Engineer: The target is a YCII-related domain-containing protein from Sordariomycetes.

Target sequence: MATAPRSYEFVLVIPDKPGPEVRAKRLEVRPYHFSDMNPSLKDGWLKMGGGLLNEIPEDDNDANTYDFAGSIMVLVAESKEDAINKIKDDIYVRAGVWDLEKAQVYPFKKGFRFP

Starting binder: GLPTLKQLAKLLYDLVQDYLPTNELDDMSASDQFGLLLVYAEKNGVKGAREFKKSLSPEQIKEMAELTKEGVKLGKVMDKEEFVAEMEKLAKKF

Folding the sequences together gives this model.
């Protein structure tokens, strides 16, 4: 049964593929990933993004010390399929970092945000 | 050639302005801020931006990251000429 599309926020939890080579690739392309997220390209769909870590890093100022598990993305989309489509061409996908097949995608109702 | 510190300071100022409404640079690690600056320089046609990091020792990379992090803070509150002068002054301390 088809319904009219509507915009909604989605949270995506995207694990990295396993292995030290994937972690090395993530670190290699990470500056380009950040560059692609430059807010001067503002179309309004990306609300938040960040790395998920297995442990609190010893040196929070050096991403080379981070033990990445994957990424979290909060974005505006019309469906779960649309949410995946918005990120499927990300450099982390093209470089083989993100395991999109294992991504968890949920519509996200914002509750509260404290300073 | 390799980029000069003055060139990088000017680019850092512009990068900070692009992020100013969202303040997202503050949340990045210093190493991520420096990496992003170099990609920004590359995308803005600055020759040698990719090679610049390879020319640095690990200690110099940390120093550049620390300088970049300070510049992210200052770029929010200065005009471009004031910023570039201040960044060159701070670079002498490293």
């Amino acid at each position: 049964m088809a319904t009219a599309p509507r915009s909604y926020e989605f949270v995506l939890v995207i694990p990295d593929k396993p292995g030290p080579e994937v972690r090395a690739k993530r670190l290699e392309v990470r500056p380009y990933h950040f560059s692609d997220m430059n807010p001067s390209l503002k179309d309004g769909w990306l609300k938040m993004g960040g790395g998920l870590l297995n442990e609190i890093p010893e040196d929070d100022n050096d991403a080379n010390t981070y033990d990445f598990a994957g990424s979290i993305m909060v974005l505006v989309a019309e469906s779960k399929e649309d949410a995946i489509n918005k990120i499927k061409d990300d450099i982390y996908v093209r470089a083989g970092v993100w395991d999109l097949e294992k991504a968890q995608v949920y519509p996200f109702k914002k509750g509260f945000r404290f300073p | 050639g390799l980029p000069t510190l003055k060139q990088l300071a000017k680019l850092l100022y512009d990068l900070v302005q692009d992020y100013l409404p969202t303040n997202e640079l503050d949340d990045m690690s210093a190493s991520d801020q420096f990496g992003l600056l170099l990609v920004y320089a590359e995308k803005n046609g600055v020759k040698g931006a990719r090679e610049f990091k390879k020319s640095l020792s690990p200690e110099q990379i940390k120093e550049m990251a620390e300088l970049t992090k300070e510049g992210v803070k200052l770029g929010k509150v200065m005009d471009k000429e004031e910023f570039v002068a201040e960044m060159e002054k701070l670079a002498k301390k490293f």

Analyst: All structures and outcomes here are computed predictions, which only experiments could confirm.

Engineer: What do P21F and L36S do to the binder?

Analyst: This variant is expected to be a much weaker binder, so the starting design remains the incumbent. Binder L36, in helix 2, lies against target F34 and S35, while binder P21 has no lasting contact. Serine may offer too little nonpolar surface there, but the variant cannot be placed reliably, and either mutation could be responsible.

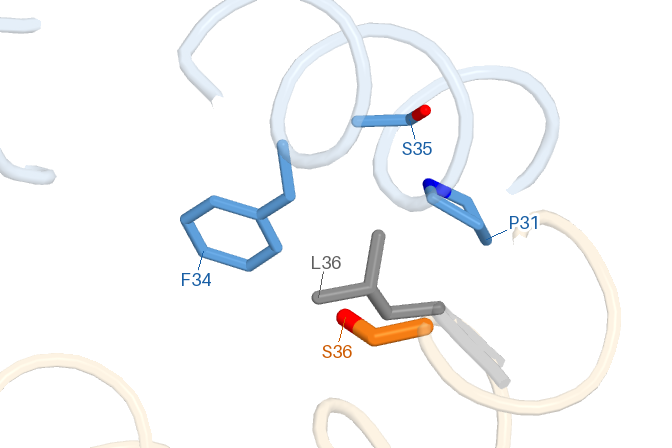
Binder L36S beside target P31, F34 and S35, with the old side chain gray, the new one orange and target residues blue. These views use one predicted model apiece and draw its polar contacts as dashes; the discussion ignores those that don't recur across predictions.

Engineer: How about L15Q, L36E and V39L?

Analyst: A far weaker binder is predicted. In the incumbent, V39 rests on target P31, Y32 and S35, one helical turn from binder L36, while L15 makes no steady contact. Putting a charge beside target F34 is plausibly costly, though the variant's placement is too uncertain to show it.

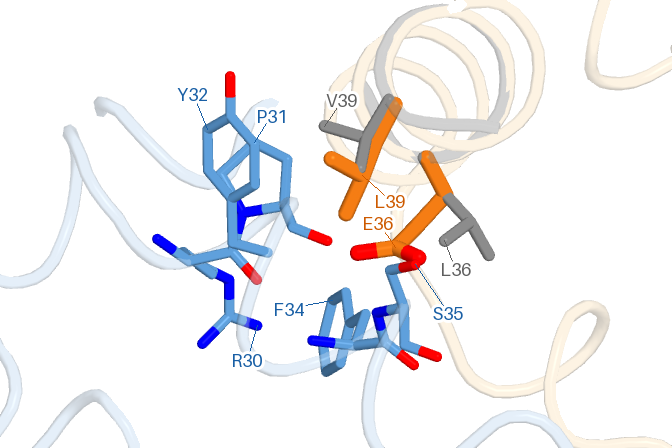
Binder V39L and L36E, overlaid on the earlier pose, with target R30, P31, Y32, F34 and S35.

Engineer: And D18E with A30L?

Analyst: That pair is also expected to bind much more weakly. Binder D18 only grazes target N38, but binder A30 sits against target N61, their backbones hydrogen-bonded. Leucine might crowd that close approach, although no dependable pose emerges.

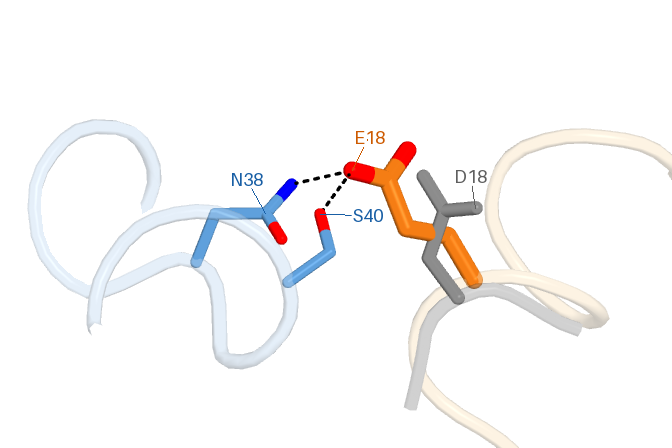
Binder D18E near target N38 and S40.

Engineer: What happens with G35N and E66M?

Analyst: The variant is expected to be a stronger binder and becomes the incumbent. Binder N35 packs against target P31, which glycine hardly reached, and M66 in helix 4 gains contact with target N61. Either could help by covering more surface. Elsewhere, binder D18 gains a salt bridge to target K42 and binder T22 engages target N38 and L41, while some packing against target P39 and S35 is lost.

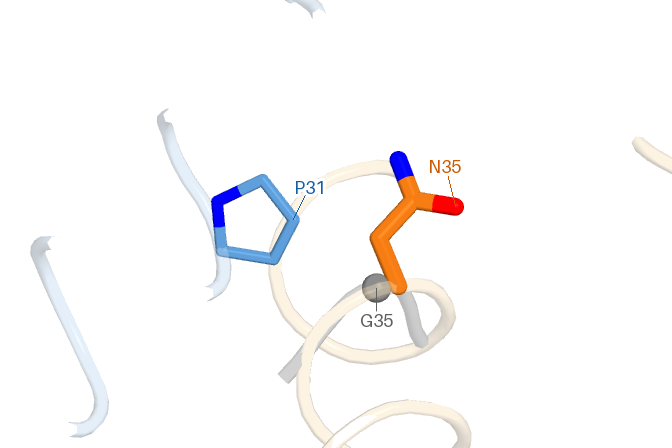
Binder G35N next to target P31.

Engineer: Building on that, what about Y19F and Y40N?

Analyst: Predicted binding is much weaker. Without its hydroxyl, binder residue 19 loses a hydrogen bond to the backbone of target F34, though the ring lies against target N38 and P39. Binder T22 also lets go of target N38 and L41. Binder position 40 has no steady target contact either way, so any effect there is presumably indirect.

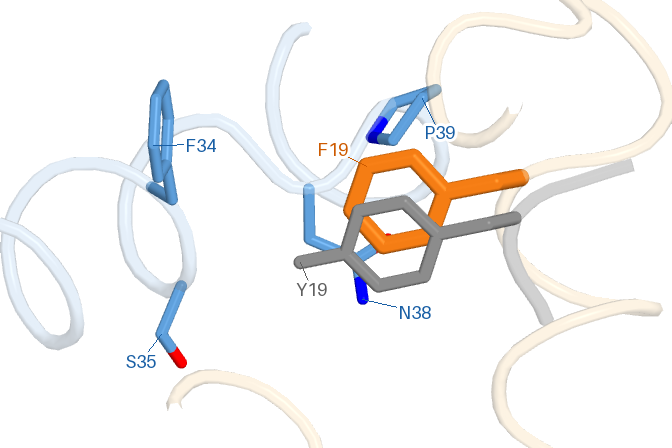
Binder Y19F with target F34, S35, N38 and P39.

Engineer: What comes of D32E, L36Q, K62P and K69R?

Analyst: They are expected to make a much weaker binder, with no reliable placement. The incumbent's D32 forms a salt bridge with target R30, its L36 touches target S35, and its K69 hydrogen-bonds to target N61. Longer side chains may misplace the charges, and proline could distort helix 4, but these causes cannot be separated.

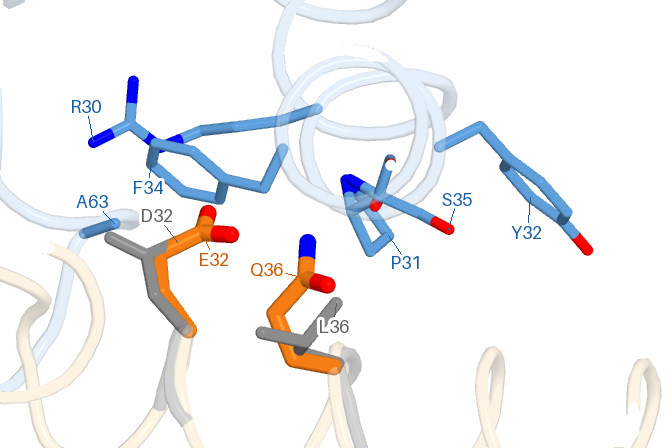
Binder D32E and L36Q, overlaid on the earlier pose, near target R30, P31, F34 and S35.

Engineer: How do L15M, Y19F and E24Q fare?

Analyst: A stronger binder is predicted, and all three carry forward. In the binder's loop, Q24 hydrogen-bonds to the backbone of target F34 and leans on target L41, where E24 held nothing. An amide can donate a hydrogen bond that a carboxylate cannot, so it may replace the one tyrosine supplied. Binder F19 stays against target N38, and binder M15 has no regular partner. Y19F is evidently tolerated in this company.

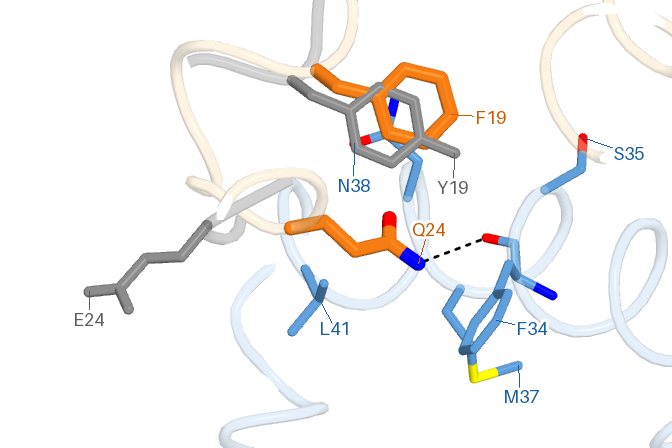
Binder Y19F and E24Q among target F34, S35, M37, N38 and L41.

Engineer: What about F19E, T22S and A30E?

Analyst: This variant is expected to bind far more weakly. Binder E19 loses the ring's contact with target N38, and binder S22 gives up threonine's hold on target N38, L41 and K42. Binder E30 still touches target N61, but without the backbone hydrogen bond. Losing the ring and methyl group probably loosens helix 1.

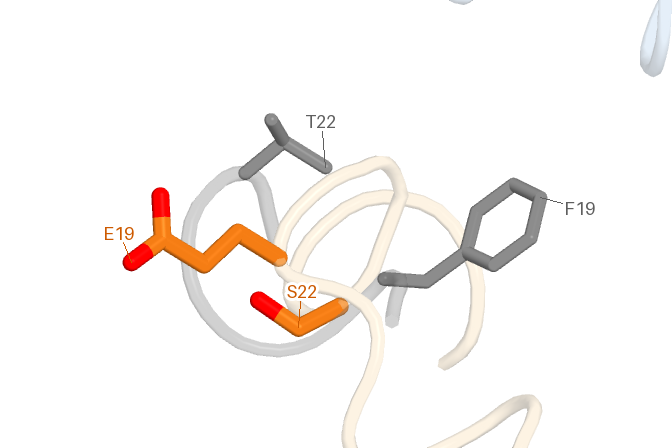
Binder T22S and F19E, with the old binder superimposed on the new pose.

Engineer: And A30D, D32E and L36F?

Analyst: The prediction is a much weaker binder. These helix 2 mutations alter the residues meeting target N61, R30, F34 and S35. Each is larger than the original, so crowding is possible, but there is no trustworthy pose to confirm it.

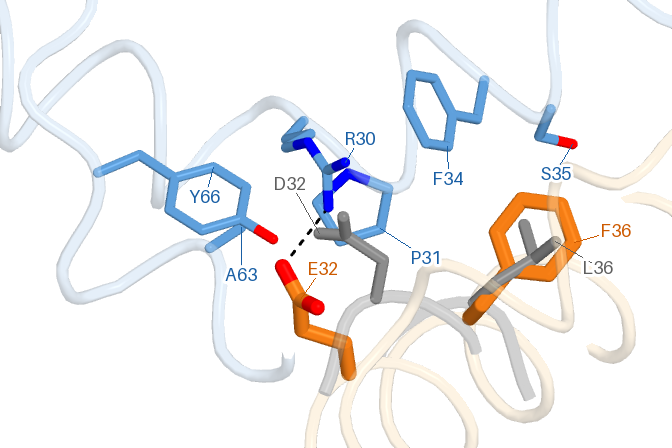
Binder D32E and L36F near target R30, P31, F34 and S35.

Engineer: What do F19Y and Q24M give?

Analyst: Expected binding is about the same, and the incumbent stays. Binder Y19 hydrogen-bonds to target S35 and N38, while binder M24 packs against target F34 instead of bonding to its backbone. Binder L20 and P21 gain contacts, but D18 loses its bonds to target N38 and K42. The gains and losses may cancel.

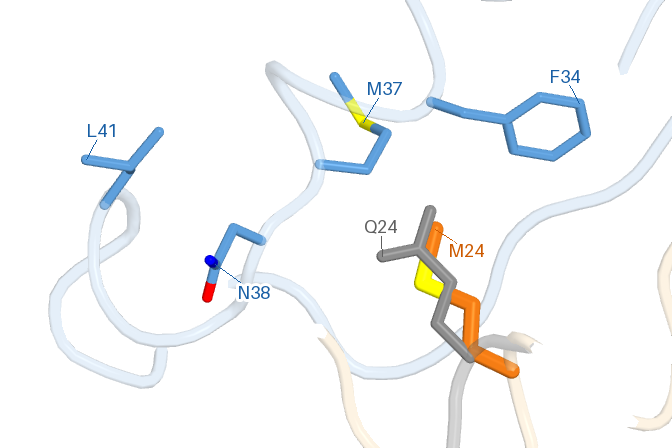
Binder Q24M with target F34, M37, N38 and L41.

Engineer: How about Q33I, T68A, K93E and F94L?

Analyst: Together they are expected to make a stronger binder, which becomes the incumbent. None of these positions steadily touches the target, before or after. Binder A30 gains a backbone hydrogen bond to target N61, and binder D18 loses one to target N38. The contacts do not really explain the gain.

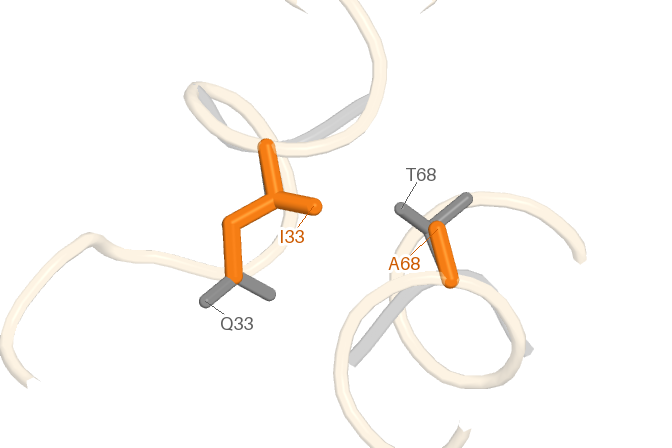
Binder Q33I and T68A, with no target residue near enough to draw.

Engineer: What follows from D18G, N35R, E42K and K62R?

Analyst: Much weaker binding is expected. Binder G18 cannot keep the salt bridge to target K42, and the binder's new K42 loses glutamate's hydrogen bond to target Y32. Binder R35 stays on target P31 and bonds to the backbone of target L27, while binder R62 finds no steady partner. The new bond apparently cannot offset the losses.

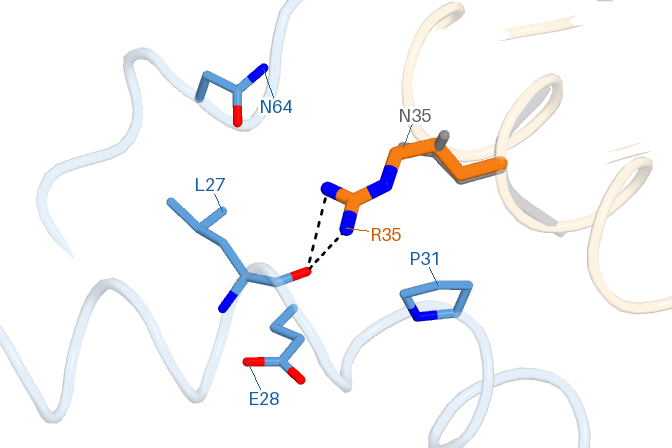
Binder N35R near target L27, E28, P31 and N64.

Engineer: And L20A, Q24E, I33Q and V77T?

Analyst: This one is predicted to be a far weaker binder. Binder E24 loses glutamine's hydrogen bonds to the target backbone at F34 and N38, along with packing on target N38 and L41. That fits the loss of a donor. The other mutations make no steady target contacts but may matter indirectly, and binder A30 also loses a bond to target N61.

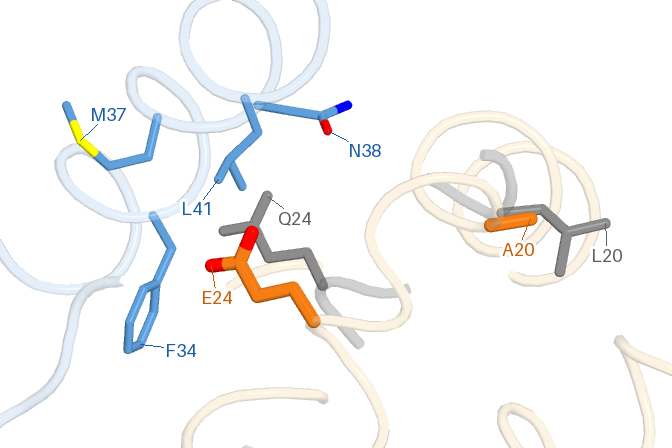
Binder Q24E and L20A beside target F34, M37, N38 and L41.

Engineer: What about D18H, T22Y and L36Q?

Analyst: It is expected to bind much more weakly. Binder H18 loses the salt bridge to target K42, and binder Y22 meets target P39 instead of N38, L41 and K42, perhaps because the ring cannot fit threonine's spot. Binder Q36 hydrogen-bonds to target S35 and the P31 backbone but leaves target F34, so new polar bonds do not guarantee improvement.

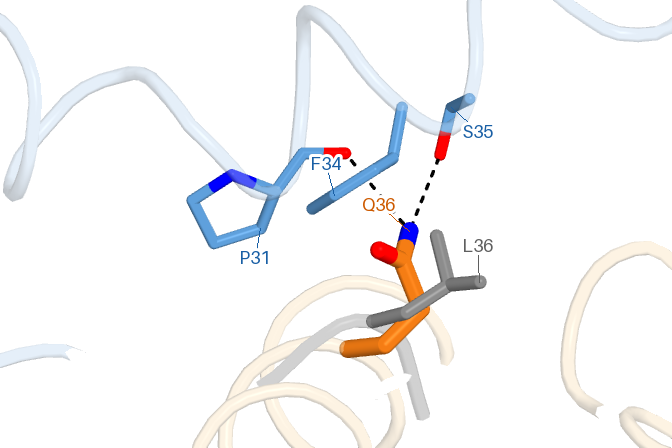
Binder L36Q with target P31, F34 and S35.

Engineer: How do F19L, S29N, A30S and K69L turn out?

Analyst: A much weaker binder is predicted. Binder N29 adds hydrogen bonds to target Y66 and the D60 backbone. However, binder S30 and L69 lose their predecessors' bonds to target N61, and binder L19 only brushes target N38. The salt bridge to target K42 also disappears, suggesting that both regions loosen.

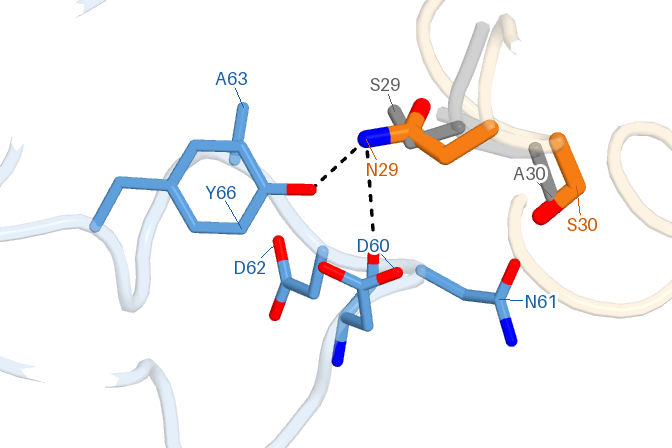
Binder S29N and A30S near target D60, N61, D62, A63 and Y66.

Engineer: What happens with S31Q and D32A?

Analyst: The variant is expected to be a far weaker binder. The incumbent's S31 hydrogen-bonds to the target backbone at N61 and A63, where glutamine may be too long. Alanine cannot preserve binder D32's salt bridge to target R30. With the variant's pose uncertain, both explanations remain inferences.

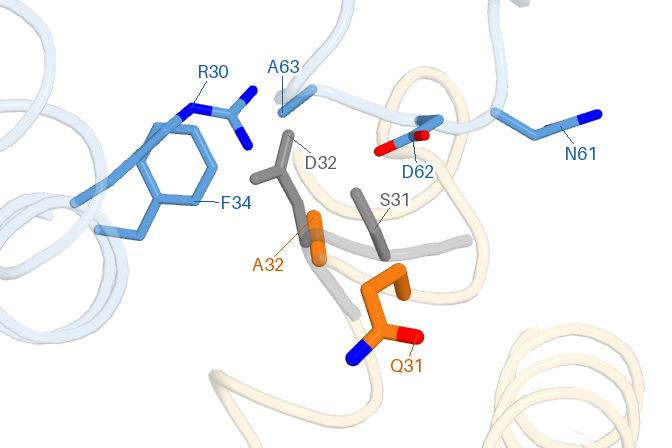
Binder D32A and S31Q among target R30, F34, N61, D62 and A63.

Engineer: Which design is best overall?

Analyst: The incumbent, carrying L15M, Y19F, E24Q, Q33I, G35N, E66M, T68A, K93E and F94L. It is expected to be a much stronger binder than the start, and its interface is confidently predicted.

Final binder: GLPTLKQLAKLLYDMVQDFLPTNQLDDMSASDIFNLLLVYAEKNGVKGAREFKKSLSPEQIKEMAMLAKEGVKLGKVMDKEEFVAEMEKLAKEL

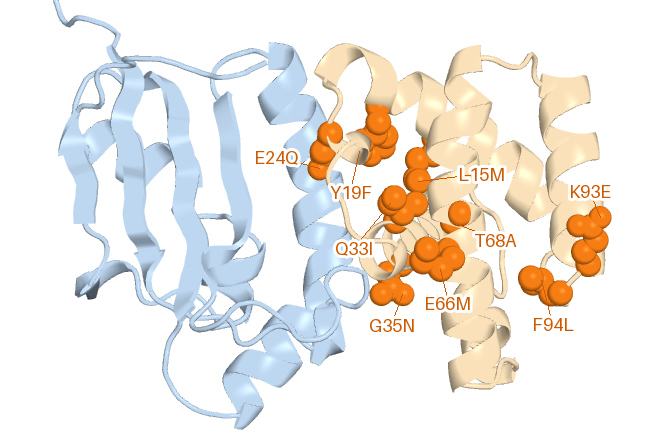
The final complex, with the target pale blue, the binder pale orange and side chains changed from the start as orange spheres.

Engineer: What does this target want from a binder?

Analyst: The predictions favor a hold on three patches. Around target N38, L41 and K42, they favor an acidic binder D18, an aromatic ring at 19, a compact T22 and a neutral residue at 24, where glutamine can bond to the target backbone.

Along target R30 to D36, they favor binder D32 and K43 for salt bridges, nonpolar M28, L36 and V39 for packing, N35 against target P31, and binder E42 and R50 for hydrogen bonds to target Y32.

At the target's N61 loop, they favor small binder residues, A30 and S31, that let the backbones approach, supported by M66 for packing and K69 as a donor.

They disfavor variants that enlarge binder A30, replace D32 or L36, or break the contacts of D18 and T22. Because every variant combines mutations, these preferences for individual positions are inferred.